The target is an ArsR family transcriptional regulator from the Rhizobium/Agrobacterium group.

Target sequence: MSLSHSRRNQFVRLSSELLDAMANAQRLAILSILIGEEISVGSLSKRIGLSQSALSQHLSRLRSAGLVVTRRDAQTIYYRCEDSGVKQLVATLSELFPSKTPPASFGV

Starting minibinder: MSEYEKKLKEFYKLIDEGIDETEEKLNEALKKGIITKEEYDLSWVEFDFFLSNLNEAAKEENPEIVEKAMKLYREKLKEVDEYLKEKAKEQ

Structure prediction before any mutation:
Amino acid sequence: MSLSHSRRNQFVRLSSELLDAMANAQRLAILSILIGEEISVGSLSKRIGLSQSALSQHLSRLRSAGLVVTRRDAQTIYYRCEDSGVKQLVATLSELFPSKTPPASFGV
Amino acid sequence: MSEYEKKLKEFYKLIDEGIDETEEKLNEALKKGIITKEEYDLSWVEFDFFLSNLNEAAKEENPEIVEKAMKLYREKLKEVDEYLKEKAKEQ
Repeated sequence: MSLSHSRRNQFVRLSSELLDAMANAQRLAILSILIGEEISVGSLSKRIGLSQSALSQHLSRLRSAGLVVTRRDAQTIYYRCEDSGVKQLVATLSELFPSKTPPASFGV
Repeated sequence: MSEYEKKLKEFYKLIDEGIDETEEKLNEALKKGIITKEEYDLSWVEFDFFLSNLNEAAKEENPEIVEKAMKLYREKLKEVDEYLKEKAKEQ
């Protein structure tokens, strides 16, 4: 396998894995918040309006995909997305669907 | 220092020590193959939710509520130990 072939196979695989992790309305909404700020799971649950059980399943999926990271500050653990691919994809999707995208934060 | 402030200080120390302990145990279990990456990540998210709920409860300036939160936290740490022991038997 040539280097060019190997790079194309890796591109397809990594792109597919990223898109698969994001291919859910709730996970996309979660990521849209987490690219812009750090937040605890309790605060995120209130902001998104998901039950603890549902949010736990989505966050564990995103964490396993390497799309979210945590930071401990004393007693609290914060979640954040630092993935540049997610940031760029969300920005691109926002340009494609400017009046139809979920807000990056629900704000209330 | 008030009774509430004394209890809160005890609680924060317990949380800090328990997070370190939990991190060590979950990382070791993952490394040894006792739990999968998916189980590791779900365990962490569930633990983070549990901490979030206790911290919210501790905002009540009531030392009895903080004492109850500490009891629940100790029980949670024991549950993590029991969970990992059960997973190790499935090896």

Every structure here is predicted, and every verdict on binding is computed from those structures rather than measured.

## Variant 1: S52N

Ser52, in the binder's second helix, hydrogen-bonds to the backbone of target Gly42. With asparagine there, the modelled interaction gets much weaker. Asn52 rests against target Val41 without making that bond, and binder Val45 loses contact with target Tyr79. In this setting, the longer side chain probably cannot reproduce serine's short reach to the backbone. The starting design remains the template.

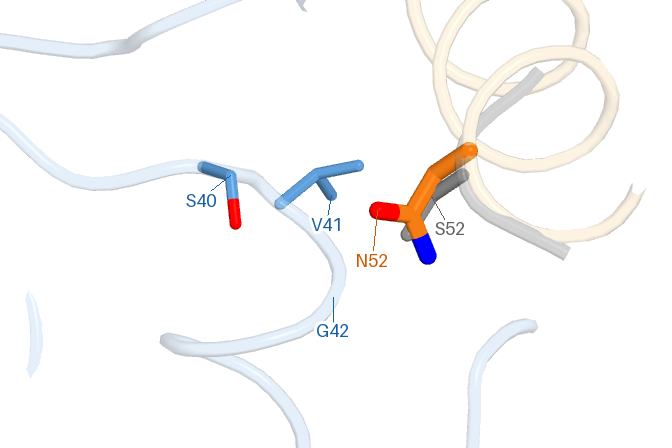
S52N beside target Ser40, Val41 and Gly42, with the old side chain gray, the new one orange and target residues blue. Dashes in these pictures mark polar contacts in a single prediction; the description keeps to bonds found in a majority of the models.

## Variant 2: I15Q

Ile15, in the first helix, lies against Gln75 on a target loop. The glutamine variant is a better predicted binder and becomes the template. Gln15 keeps the contact, and a polar side chain may suit this polar neighbor better. Elsewhere, binder Lys37 reaches target Ser64 and binder Trp44 reaches target Ile77, while binder Val45 leaves target Tyr79 and binder Asn55 loses its bond to the Gln75 backbone.

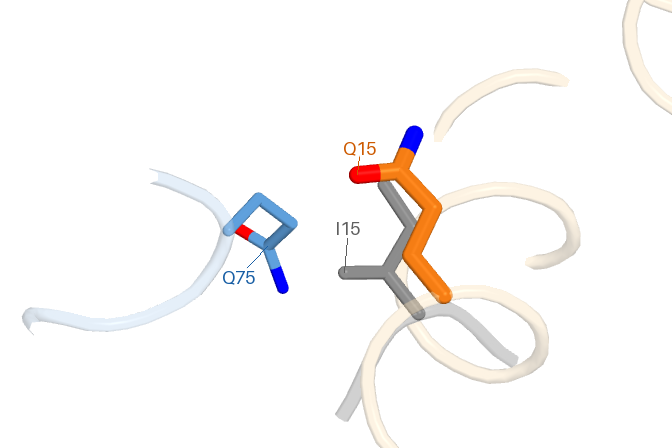
I15Q next to target Gln75.

## Variant 3: D41N

Binder Asp41, in the second helix, sits against Ser60, Arg63 and Ser64 of a target helix, forming a salt bridge with Arg63 and hydrogen bonds with Ser64. The substitution is predicted to be tolerated, with little change, and is not carried forward. Asn41 hydrogen-bonds to Arg63 and Ser64, and nearby binder residues add bonds to Ser60 and Ser64. Neutral hydrogen bonding appears able to replace the charge.

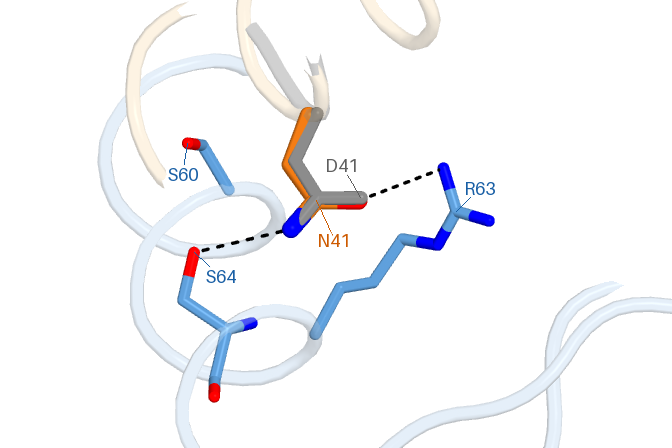
D41N with target Ser60, Arg63 and Ser64.

## Variant 4: V45A

Binder Val45, midway along the second helix, nestles against target Ser56, Leu59 and Ser60. By the model, the alanine variant is far less likely to bind. No reliable placement on the target emerges, so there are no new contacts to read. Removing valine's methyl branches plausibly leaves a gap at the center of the interface.

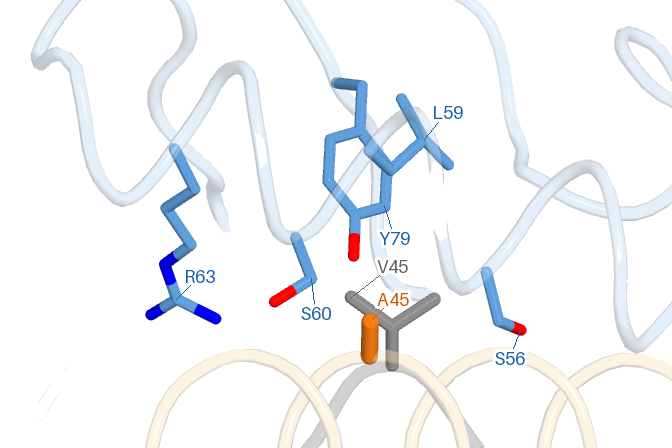
V45A at the site of target Ser56, Leu59, Ser60, Arg63 and Tyr79.

## Variant 5: Y12S

Tyr12, in the binder's first helix, lies against target Gln75 and also makes a backbone hydrogen bond to it. Serine gives a poorer predicted binder, so tyrosine stays. Ser12 hardly reaches Gln75, and the Lys37 and Trp44 contacts gained with I15Q disappear. The large ring probably gives the target loop a surface that serine cannot supply.

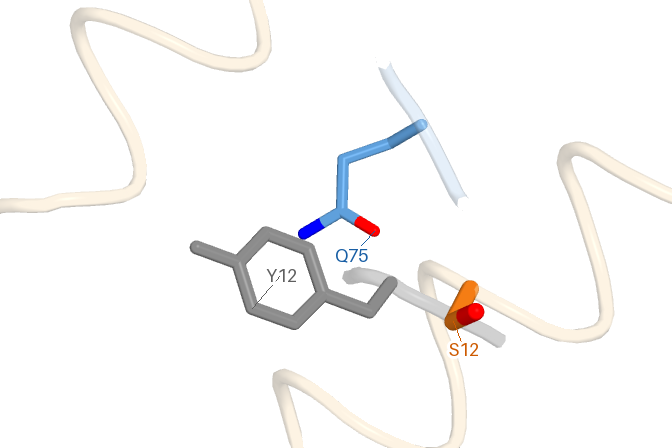
Y12S next to target Gln75.

## Variant 6: L42E

Binder Leu42 spans Ser56, Gln57 and Ser60 along the target helix. The modelled interaction weakens with glutamate, and the template is unchanged. Glu42 touches only Ser60. Binder Asn55 regains its bond to target Gln75, but the first helix loses contacts, including the salt bridge from Asp20 to target Arg72. A charge with no complementary partner seems a poor exchange for leucine's broad coverage.

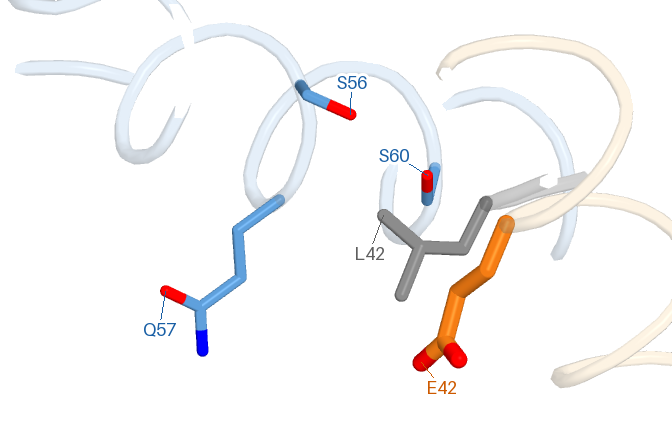
L42E with target Ser56, Gln57 and Ser60.

## Variant 7: D48S

Binder Asp48, in the second helix, meets target strand residues Ile77 and Tyr79 and hydrogen-bonds to the tyrosine. Serine is predicted to be advantageous, and this variant becomes the template. Ser48 keeps those interactions and also touches target Val41. Binder Trp44 gains a hydrogen bond to target Thr70, and binder Val45 trades target Ser60 for Tyr79. A small hydroxyl likely satisfies the tyrosine without pressing a charge into a largely nonpolar patch.

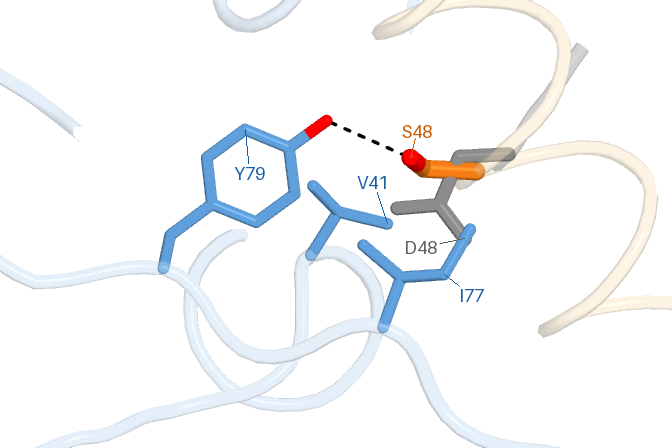
D48S with target Val41, Ile77 and Tyr79.

## Variant 8: Y40W and L51M

In the binder's second helix, Tyr40 only grazes target Arg63, while Leu51 rests on target Ile77. Together the substitutions are predicted to be severely damaging, and neither is kept. Trp40 is still marginal, and Met51 leaves Ile77 and merely brushes target Gln75. Binder Lys37 comes close to the like-charged Arg63, while binder Trp44 loses that arginine. Poorer packing and repulsion may both contribute, but the cost cannot be assigned to either substitution.

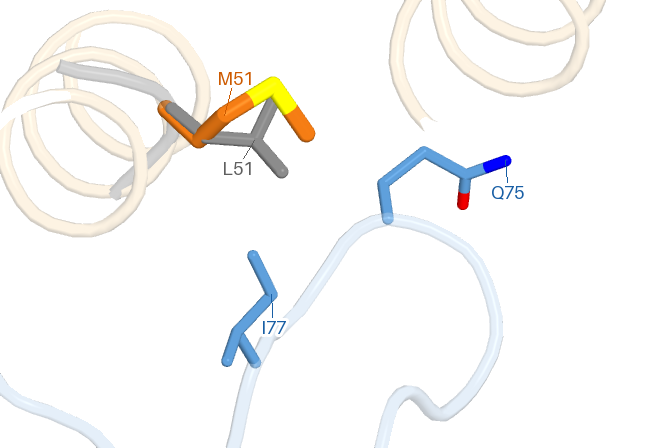
L51M with target Gln75 and Ile77.

## Variant 9: V45M

In the current template, binder Val45 contacts target Ser56, Leu59 and Tyr79. Methionine makes a much poorer predicted binder and is dropped. The model finds no dependable arrangement for the complex. Taken with the alanine result, this suggests that the site needs valine's compact, branched shape and that nonpolar character alone is insufficient.

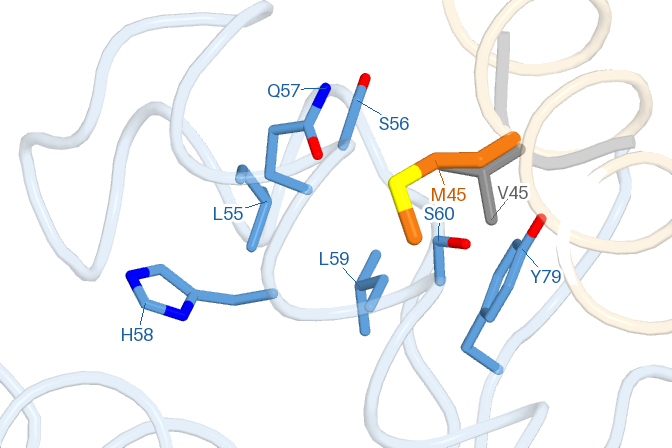
V45M laid onto the earlier design's pose, among target residues including Ser56, Leu59 and Tyr79.

## Variant 10: Y40Q and D41H

Binder Tyr40 is at the fringe of target Arg63, while binder Asp41 forms the salt bridge to it and hydrogen-bonds to target Ser64. The pair is less likely to bind, by the model, and is set aside. Gln40 remains peripheral. His41 hydrogen-bonds to Arg63 but not Ser64, and binder Trp44 and Leu51 lose target Arg63 and Ile77, respectively. Since asparagine was tolerated, histidine's bulk is a likelier problem than the missing charge, though Y40Q may contribute.

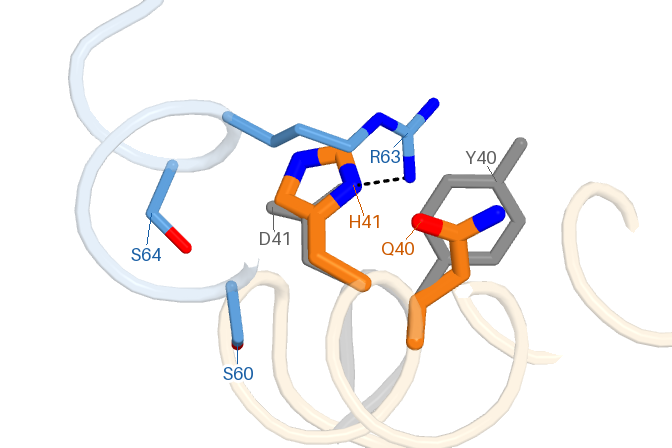
D41H and Y40Q with target Ser60, Arg63 and Ser64.

## Variant 11: K76S

Lys76, in the binder's third helix, has no consistent contact with the target. With serine, the modelled interaction gets weaker, so lysine is retained. Ser76 is likewise away from the interface, and the only difference there is a new contact between binder Phe47 and target Ile77. The contacts do not explain this result, though serine's lower helix propensity could matter.

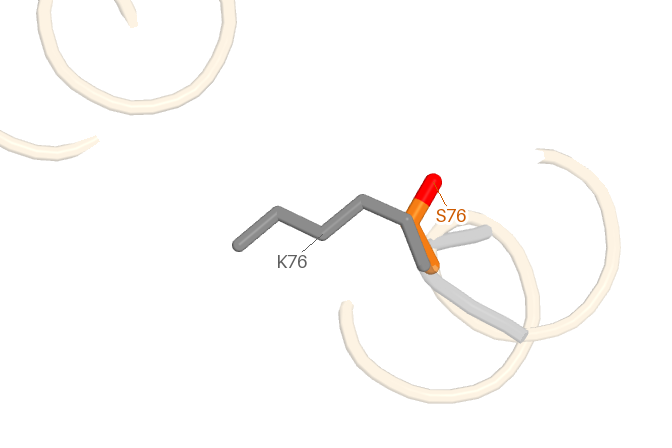
K76S, with no target residue close enough to be drawn.

## Variant 12: D41E and S48D

Binder Asp41 engages target Ser60, Arg63 and Ser64, and binder Ser48 sits among target Val41, Ile77 and Tyr79. The combination is predicted to be damaging and is not adopted. Glu41 preserves the Arg63 salt bridge but loses Ser64. Asp48 still hydrogen-bonds to Tyr79, yet the Trp44 and Val45 contacts gained with D48S vanish. Reversing that earlier gain could account for the decline, so glutamate's own effect is uncertain.

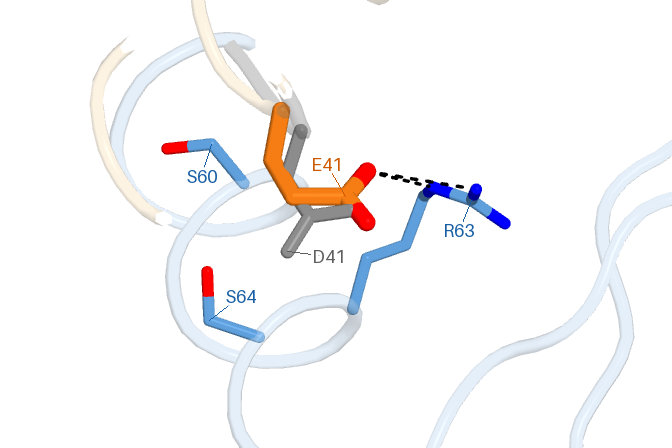
D41E with target Ser60, Arg63 and Ser64.

## Variant 13: D41S and S52N

Binder Asp41 holds its salt bridge to target Arg63 and its bonds to Ser64, while binder Ser52 now only skims target Val41 and Gly42. The modelled interaction gets stronger, and both substitutions enter the template. Ser41 still touches target Ser60, Arg63 and Ser64 and bonds to the Ser64 backbone. Binder Tyr40 now lies against Arg63 and hydrogen-bonds to it, perhaps using room that aspartate occupied.

Asn52 makes little contact. S52N was very costly in the starting design, but here serine has no Gly42 bond to lose, which may explain the difference. Neither substitution is tested alone in this background, so the gain belongs to the pair.

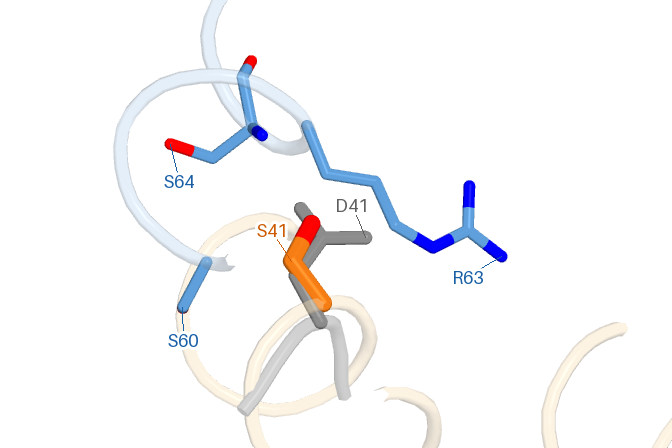
D41S with target Ser60, Arg63 and Ser64.

## Variant 14: Y12Q and V45W

Binder Tyr12 leans on target Gln75, and binder Val45 fits among target Ser56, Leu59 and Tyr79. This variant is a far poorer predicted binder, and the template stands. The prediction settles on no trustworthy complex. Tryptophan probably overfills a site that accepts neither alanine nor methionine, although removing the Tyr12 ring was also costly before and may add to the loss.

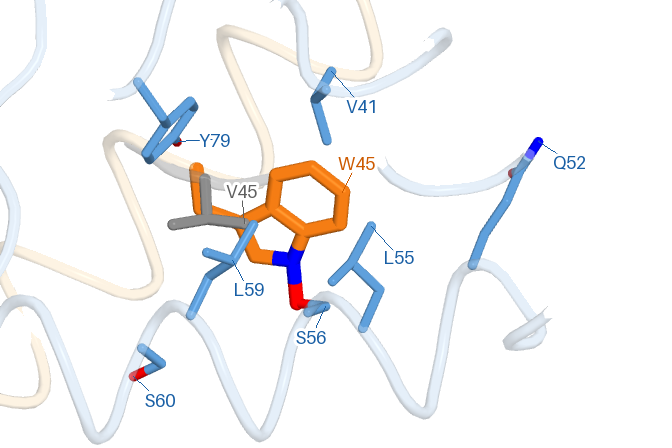
V45W among target residues including Ser56, Leu59 and Tyr79.

## Variant 15: I19D and S41Q

Ile19, in the binder's first helix, lies against target strand residue Arg72, and binder Ser41 bonds to the backbone of target Ser64. The model makes this pair much less likely to bind, and it is discarded. Its position on the target is too uncertain to give contacts. Asp19 would replace a nonpolar surface with another charge near binder Asp16 and Asp20, while Gln41 may be too long for its site. Either could be responsible.

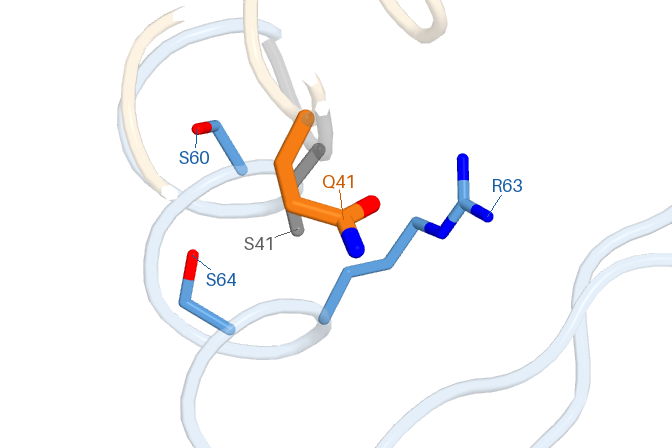
S41Q at the site of target Ser60, Arg63 and Ser64.

## Variant 16: N53V

Binder Asn53, in the second helix, hydrogen-bonds to Gln52 on the target helix. Valine is predicted to be highly damaging, so asparagine remains. No credible bound arrangement is found. Valine's side chain cannot hydrogen-bond, which suggests that this polar contact helps anchor the end of the interface.

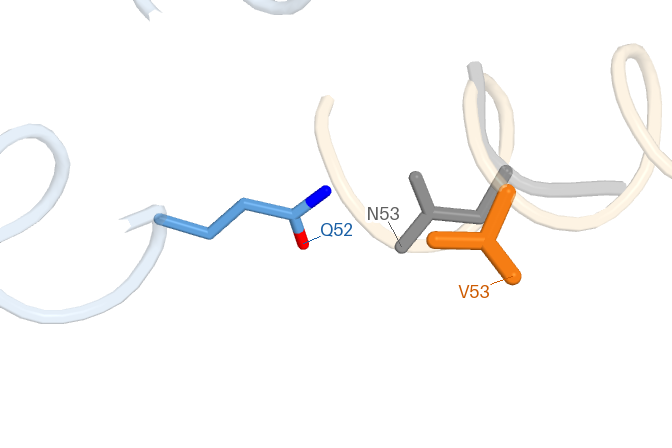
N53V near target Gln52.

## Variant 17: I19L

Binder Ile19 rests against target Arg72. Changing it to its isomer leucine weakens the modelled interaction sharply, and the substitution is not kept. Leu19 still touches Arg72, but binder Tyr40 loses its hydrogen bond to target Arg63, and binder Leu51 loses target Ile77. Different branching may shift how the helices sit, although the contacts only partly explain so large a drop.

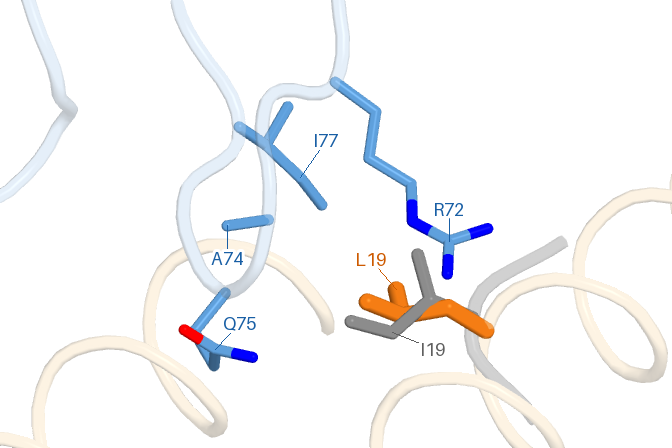
I19L with target Arg72, Ala74, Gln75 and Ile77.

## The resulting design

The best design is variant 13, which carries I15Q, D41S, D48S and S52N. It is a far better predicted binder than the starting design, and its interface is modelled with confidence.

Final sequence: MSEYEKKLKEFYKLQDEGIDETEEKLNEALKKGIITKEEYSLSWVEFSFFLNNLNEAAKEENPEIVEKAMKLYREKLKEVDEYLKEKAKEQ

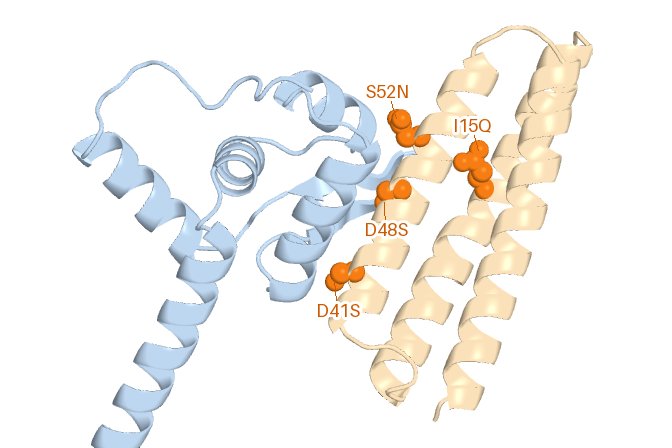
The final complex, with the target pale blue, the binder pale orange and side chains that differ from the start as orange spheres.

## What this target wants from a binder

The predictions favor a helix with a closely fitted nonpolar center. Binder Val45 meets target Ser56, Leu59 and Tyr79, and every variant replacing it, whether with a smaller or larger residue, fares far worse. Leu42 covers the target helix better than glutamate. Binder Trp44, Phe49 and Leu51 extend this surface, though Trp44 and Phe49 are never varied and Leu51 changes only in a pair.

Around that center, the predictions favor small, neutral hydrogen-bonding side chains: Ser48 for target Tyr79, Asn53 for target Gln52 and, on evidence from a paired substitution, Ser41 for the target Ser64 backbone. A salt bridge to target Arg63 appears unnecessary, with binder Tyr40 engaging it in the final model. The preference at binder position 52 seems to depend on context.

On the first helix, the predictions favor aromatic Tyr12 and polar Gln15 against target Gln75, and isoleucine at position 19 against target Arg72. Binder Asp16 and Asp20 form salt bridges with that arginine but are not varied.

The predictions argue against resizing Val45, placing acids at binder positions 42 or 48, and removing the Asn53 amide. Longer side chains at 41 appear only in pairs that fare worse. Even a conservative swap such as I19L, or a remote one such as K76S, can lower predicted binding.